Engineer: The target is a PepSY domain-containing protein from Xanthomonadaceae: MQGVPALEIDGARVAARIGLELPVFRRLMDQGRIAVLCERGTGEDEGTWRATFYYGRQRARFLVDRRGRVVDID

The starting minibinder is: QPAAFIGNNITISPEYFTFDYFSEETSDERIERLVREAQEIPDPEQRRNALRLILREAGDEKQYELVRSALEQ

Structure prediction before any mutation:
């Protein structure tokens, strides 16, 4: 996959939104216990991305704008 | 795992399964599109996992049943 940079989101920010301490969240991520849904914007949303993280009943959704800046939207 | 920690950031790689979205679609249209895109995933385990995630996005009984039906083939 050439030319498409990876998305980066501050891990402490995601952990806080899910209500977990960062070390716990990191461990859960390493264990595969955090599900992630990644969406690419189309049409008027082209160039943006949306990432949703799931753990238990908790959900945290983030928008990554065209400049790579992260906005919390859920 | 489509996302992993690198240092203090979570990195999401574009080569993982990525669904489309646009903000103008209705909730029903979004669910229908997500299911359609998930069904195109060749690997059966990854396809099932994607549909289970979409099930968590269902906002009413109609949408829930749509996703459940796709899980059962």
């Amino acid at each position: 996959m050439q030319g498409v940079p990876a998305l980066e989101i501050d891990g402490a920010r995601v952990a806080a939104r899910i209500g977990l301490e960062l070390p716990v969240f990191r461990r859960l991520m390493d264990q595969g216990r955090i599900a992630v849904l990644c969406e690419r914007g189309t049409g008027e949303d082209e160039g943006t991305w949306r990432a949703t993280f799931y753990y238990g009943r908790q959900r945290a959704r983030f928008l990554v704008d065209r400049r790579g800046r992260v906005v919390d939207i859920d | 795992q489509p996302a992993a920690f690198i240092g203090n950031n979570i990195t999401i790689s574009p080569e993982y399964f990525t669904f489309d979205y646009f903000s103008e679609e209705t909730s029903d249209e979004r669910i229908e599109r997500l299911v359609r895109e998930a069904q195109e995933i060749p690997d059966p385990e990854q396809r099932r996992n994607a549909l289970r995630l979409i099930l968590r996005e269902a906002g009413d009984e109609k949408q829930y049943e749509l996703v459940r039906s796709a899980l059962e083939q």

Analyst: All structures and binding outcomes here are computed predictions, not measurements.

Engineer: What does F5M+T18A+Y21R+F22P do to the binder?

Analyst: The modelled interface is about as good as before, so the starting design remains the template. Binder Arg21 gains a salt bridge to target Asp45 but sits near the target's like-charged Arg50. Binder Met5 covers less surface than phenylalanine, and Ser23 loses its hydrogen bonds, so gains and losses may cancel.

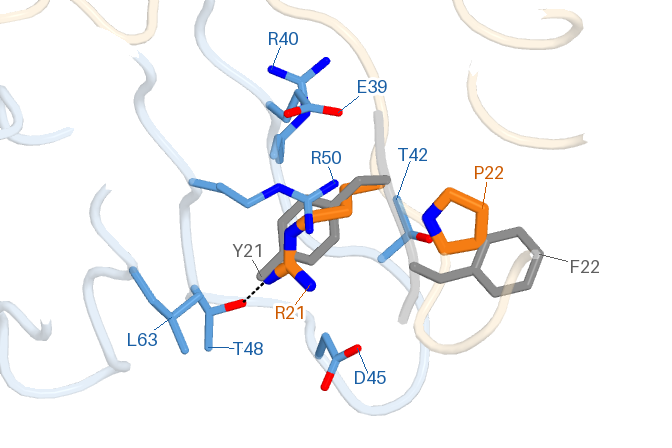
Y21R+F22P near target Glu39, Asp45 and Arg50, with old side chains gray, new ones orange and target residues blue. The close-ups each come from a single predicted structure, whose polar contacts are dashed; a bond that most other predictions lack is treated as absent in the text.

Engineer: What about E57W, in the second helix?

Analyst: It is predicted to be harmful. Binder Glu57 forms salt bridges with target Arg59 and Arg61 and a hydrogen bond with Tyr54. Bulky, neutral tryptophan cannot pair with those charges, a likely cause, though the variant cannot be placed reliably.

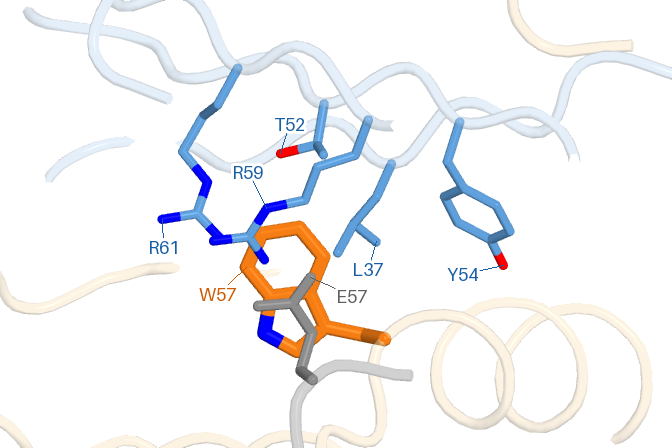
E57W with target Tyr54, Arg59 and Arg61.

Engineer: And the loop change S23R?

Analyst: The modelled interface improves, and this becomes the template. Serine's hydrogen bonds to target Asp45 give way to a salt bridge, and binder Glu24 no longer sits near target Glu44. A positive charge appears to suit this acidic loop.

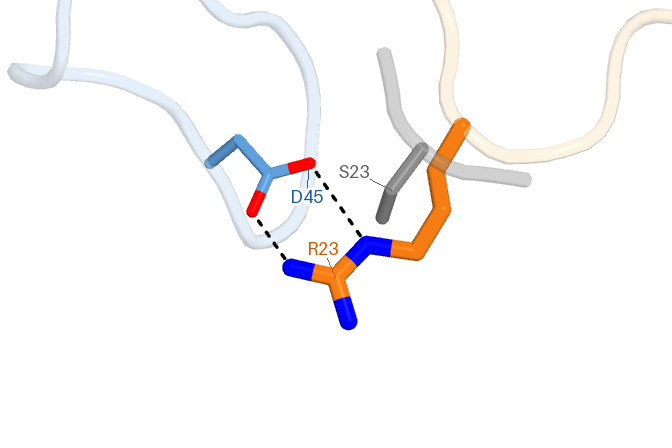
S23R beside target Asp45.

Engineer: How does P14L fare on that template?

Analyst: It is predicted to be harmless, but brings no advantage and is not kept. Proline touches target Ala6, while leucine also reaches Pro5, Leu7, Cys38 and Trp49. Binder Ile12 loses contact with target Cys38, perhaps offsetting the gain.

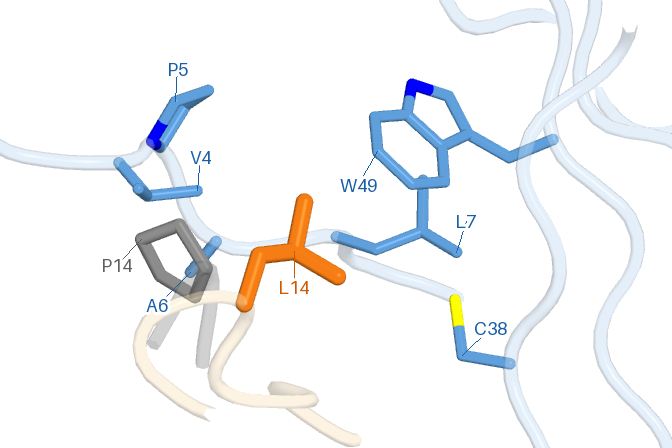
P14L with target Pro5, Ala6, Leu7, Cys38 and Trp49.

Engineer: What happens with F19L, in the third strand?

Analyst: The variant is expected to be a weaker binder. Leucine still rests against target Leu37 and keeps the backbone hydrogen bond to Arg40, but loses the one to Cys38. The aromatic ring may help seat this strand.

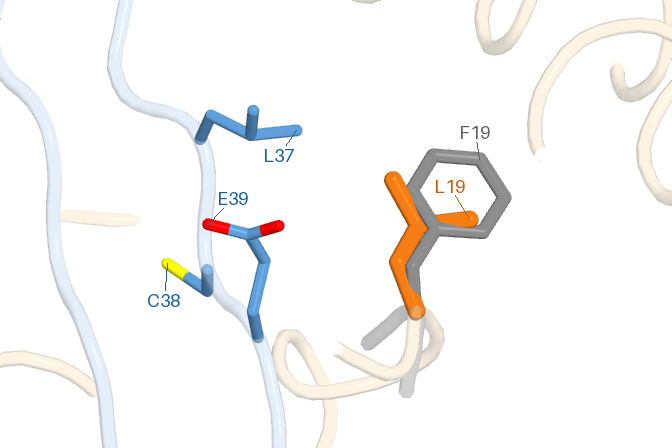
F19L beside target Leu37, Cys38 and Glu39.

Engineer: And F5Y+I10M+F17Y+L53A?

Analyst: The modelled interface deteriorates sharply, leaving no dependable arrangement. In the template, binder Phe5 and Ile10 share a hydrophobic patch around target Phe25 and Met29, while binder Leu53 meets target Val36, Leu37 and Tyr54. Disturbing that packing could be costly, but no change is isolated.

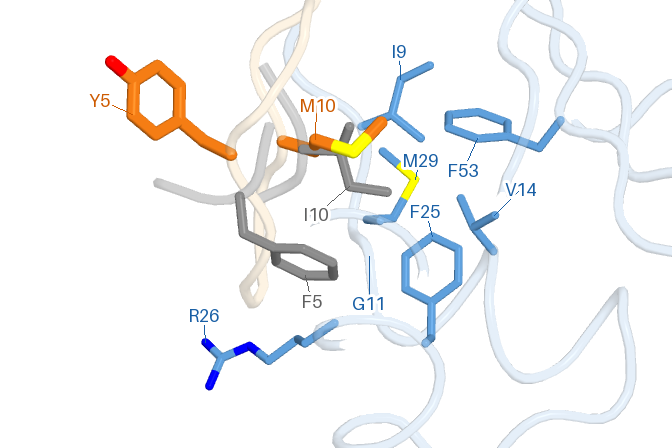
F5Y+I10M among target Val14, Phe25, Met29 and Phe53.

Engineer: What comes of A3V+A4R+I10L+F19L?

Analyst: A much weaker binder is expected, and its placement is uncertain. F19L is already unfavorable alone. Reshaping binder Ile10, or enlarging binder Ala3 against target Val36, may add to the cost.

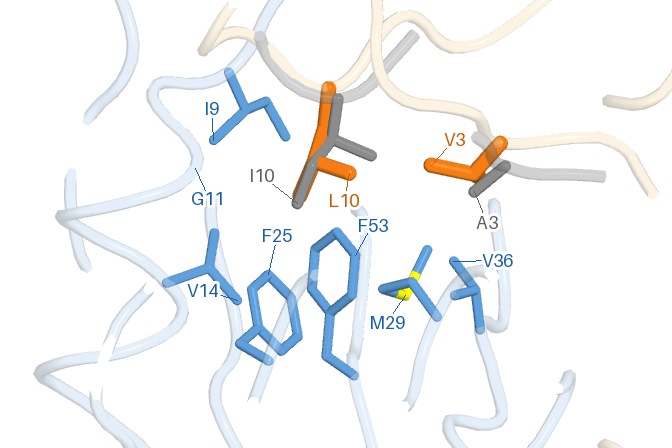
A3V+I10L with target Phe25, Met29, Val36 and Phe53.

Engineer: How about R23H?

Analyst: That change is predicted to be harmful. Histidine hydrogen-bonds to target Asp45, but the salt bridge disappears and binder Glu24 again lies near target Glu44. Since histidine is mostly neutral, this suggests that charge matters here.

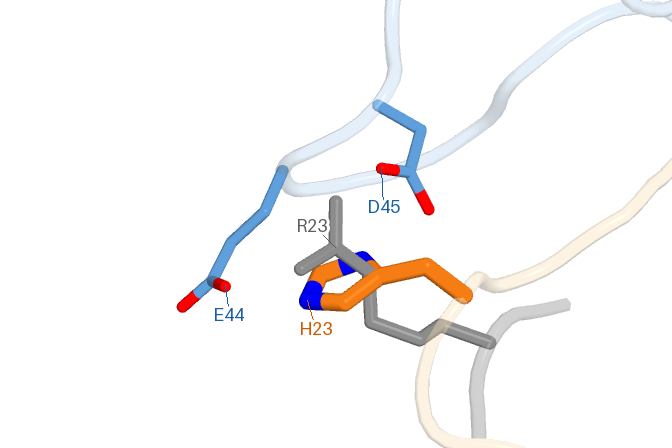
R23H beside target Glu44 and Asp45.

Engineer: What does I12T+F19I+L53Y+E57R do?

Analyst: The modelled interface deteriorates greatly, and the new contacts cannot be trusted. E57R puts a positive charge where the binder faces target Arg59 and Arg61, so repulsion is plausible. The other changes all alter hydrophobic contacts and may share the blame.

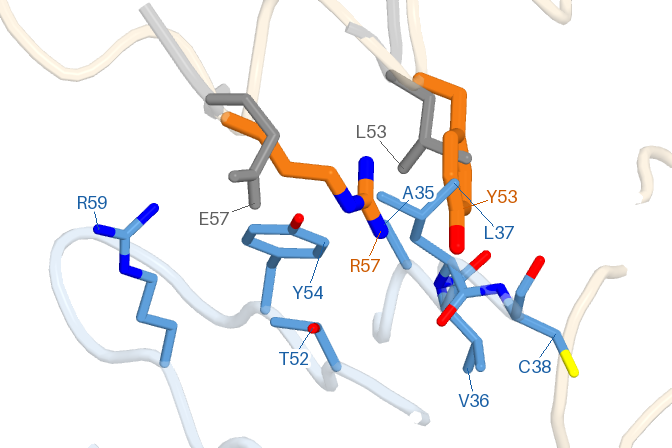
L53Y+E57R laid onto the template's pose, near target Leu37, Tyr54 and Arg59.

Engineer: And T18F by itself?

Analyst: It is predicted to be roughly neutral, and the template stays. Threonine lies against target Glu39, Arg40 and Trp49, whereas phenylalanine only grazes Cys38. The contacts do not explain why that loss costs so little.

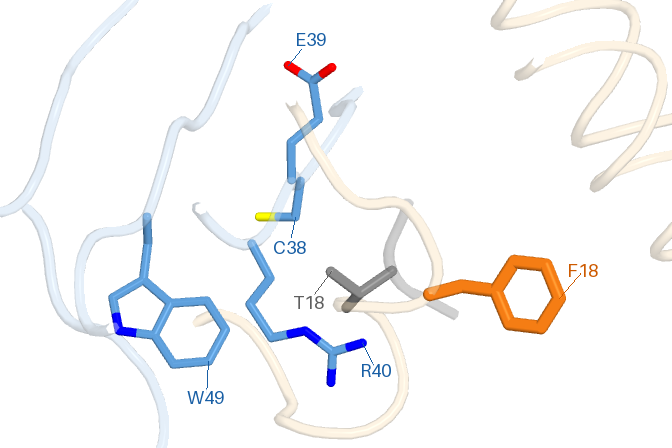
T18F with target Cys38, Glu39, Arg40 and Trp49.

Engineer: What about A4M+I10V+Y16F+E57Q?

Analyst: This is expected to be a far weaker binder, with no clear docking geometry. Glutamine removes the charge that pairs with target Arg59 and Arg61, and valine offers less bulk to the target's hydrophobic patch. Either could contribute.

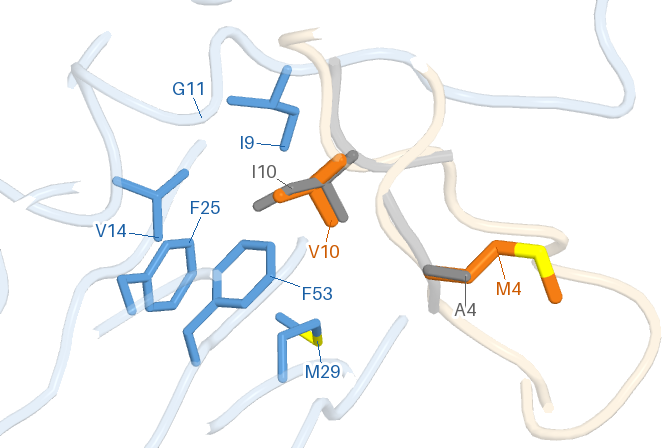
A4M+I10V near target Val14, Phe25, Met29 and Phe53.

Engineer: How does T11V+Y21R+L53A+R56Y turn out?

Analyst: The modelled interface improves greatly, and all these changes enter the template. Binder Val11 now leans on target Glu8, and binder Arg21 adds a salt bridge to target Asp45 while preserving the backbone pairing. In the helix, Ala53 retains contact with target Leu37 and Tyr54, while binder Tyr56 adds contact with target Ala35 and a hydrogen bond to the Gly56 backbone. The small alanine may make room for the tyrosine, but no single change can take the credit. Y21R and L53A also occur in earlier variants that bring no gain.

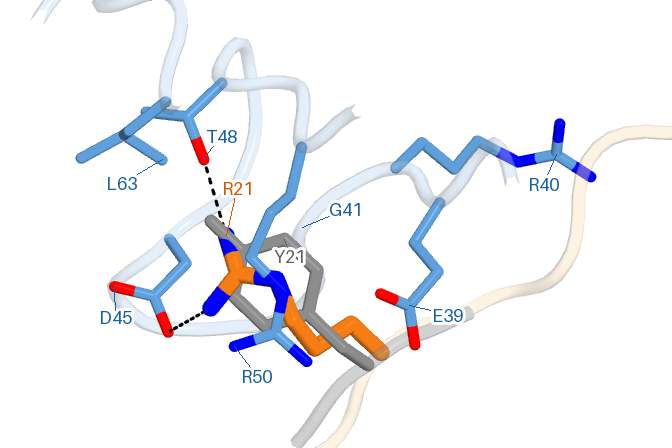
Y21R among target Glu39, Asp45, Thr48 and Arg50.

Engineer: What does F19L do in this background?

Analyst: It is again predicted to be harmful. Leucine loses both the contact with target Leu37 and the backbone bond to Cys38, and binder Tyr56 loses its bond to target Gly56. That supports a role for the ring in positioning the binder.

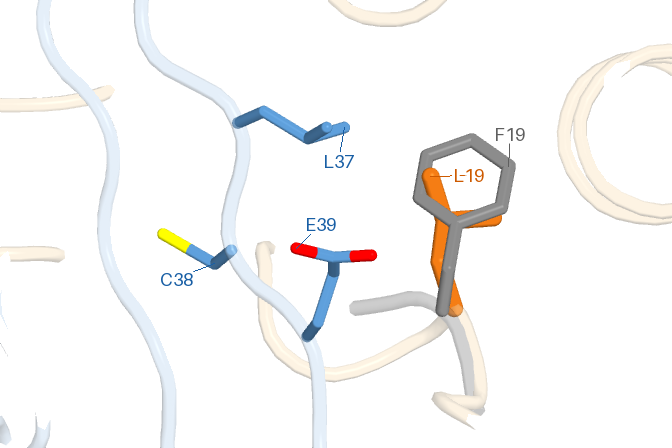
F19L near target Leu37, Cys38 and Glu39.

Engineer: And N9R+P14L+R52K+E57Q?

Analyst: The modelled interface deteriorates severely. Binder Arg9 gains a salt bridge to target Glu8 and binder Leu14 makes broad contact, yet binder Gln57 gives up the links to target Tyr54, Arg59 and Arg61. Losing glutamate is a likely cause, consistent with every other replacement there.

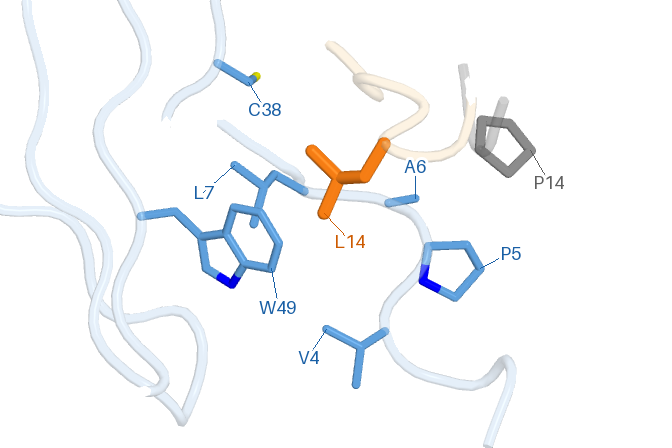
P14L near target Pro5, Leu7 and Trp49, with the old binder laid onto the new pose.

Engineer: What follows from F5A+N9R+D20A+K62R?

Analyst: A much weaker binder is expected. Ala5 surrenders nearly all of phenylalanine's packing around target Leu22, Phe25 and Met29, and binder Ala20 cannot form a salt bridge with target Arg40. The pairing of binder Arg9 with target Glu8 apparently cannot compensate, and binder position 62 makes no lasting contact.

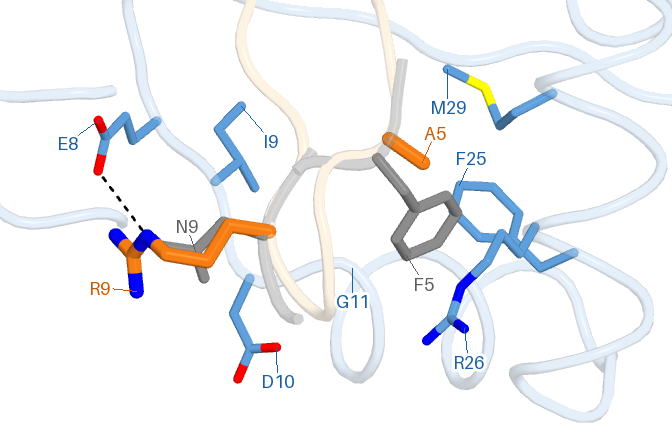
F5A+N9R with target Glu8, Phe25, Arg26 and Met29.

Engineer: How about G7Q, in the loop after the first strand?

Analyst: The modelled interface deteriorates. The backbone hydrogen bond to target Arg26 survives, and the contacts offer no clear explanation. Glycine may permit a turn shape that glutamine adopts less easily.

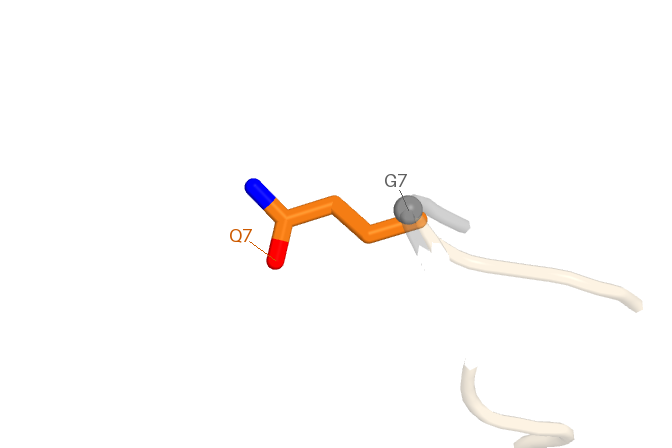
G7Q, with no target residue close enough to be drawn.

Engineer: What does N9K+I10V+F19L+R23P do?

Analyst: It is predicted to be very harmful. Proline removes binder Arg23's salt bridges, which in this template reach target Glu44 as well as Asp45. Binder Lys9 loses the hydrogen bond to target Glu8, and binder Val10 no longer reaches target Gly11 or Val14. These losses probably compound the cost of F19L.

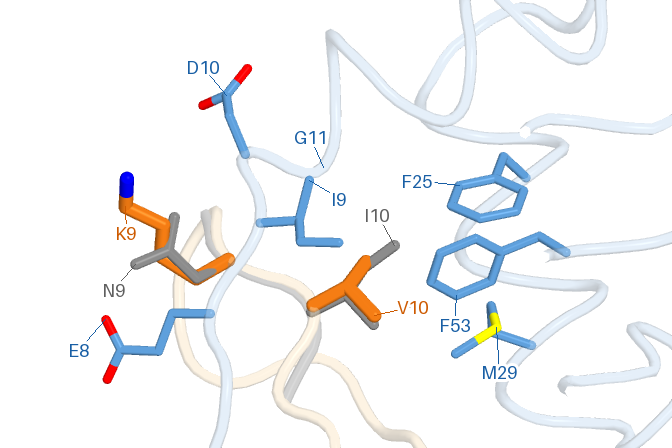
N9K+I10V near target Glu8, Phe25, Met29 and Phe53.

Engineer: And F5M+I10V+T18A+F19L?

Analyst: The variant is expected to be a weaker binder. Met5 loses target Gly11 and Leu22, binder Val10 loses target Gly11, Val14 and Met29, and binder Leu19 loses target Leu37. The backbone pairing holds, pointing to thinner hydrophobic packing, although F19L alone could account for the decline.

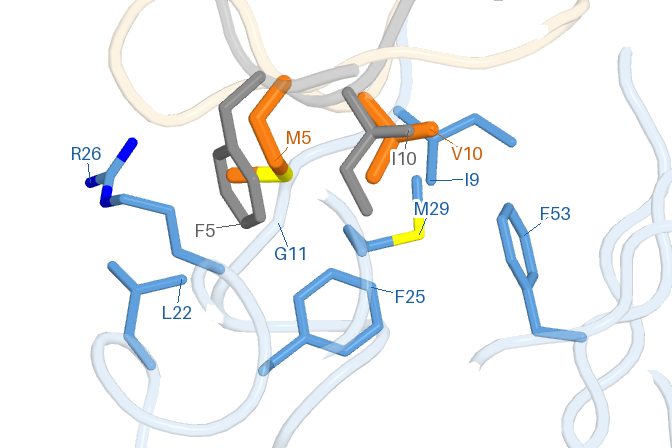
F5M+I10V among target Gly11, Leu22, Phe25 and Met29.

Engineer: Which design is best overall?

Analyst: The template carrying T11V+Y21R+S23R+L53A+R56Y, which has a confidently modelled interface and is expected to bind far more strongly than the start: QPAAFIGNNIVISPEYFTFDRFREETSDERIERLVREAQEIPDPEQRRNALRAILYEAGDEKQYELVRSALEQ

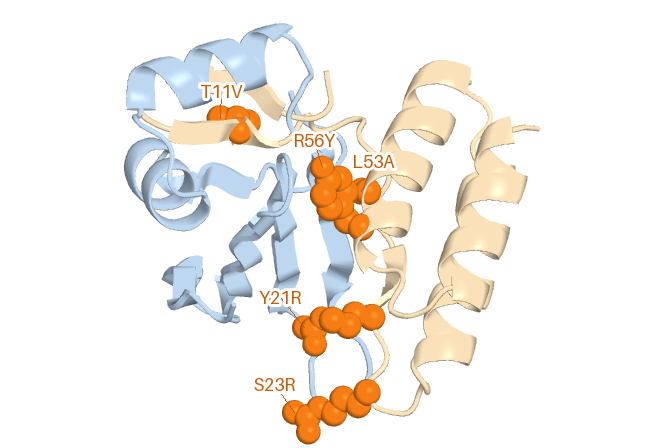
The whole final complex, with the target pale blue, the binder pale orange and side chains that differ from the start as orange spheres.

Engineer: What does this target want from a binder?

Analyst: The predictions favor backbone pairing along two target strands: binder Ile10 and Ile12 with target Ile9 and Leu7, and binder Phe19 and Arg21 with target Cys38, Arg40 and the adjoining Thr42. Large hydrophobic side chains accompany that pairing, with binder Phe5 and Ile10 on the target's Phe25 and Met29 patch, and binder Phe19 on target Leu37.

They also favor complementary charges: binder Arg23 at the target's acidic Glu44 and Asp45, binder Glu57 facing target Arg59 and Arg61, and probably binder Asp20 at target Arg40. The binder's Val11, Arg21, Ala53 and Tyr56 are supported only as a group.

The changes to avoid in the binder are leucine at 19, glutamine at 7, loss of charge at 23 or 57, and probably smaller side chains at 5 and 10. Positions 14 and 18 tolerate the larger residues tried, but extra contacts alone do not ensure stronger predicted binding.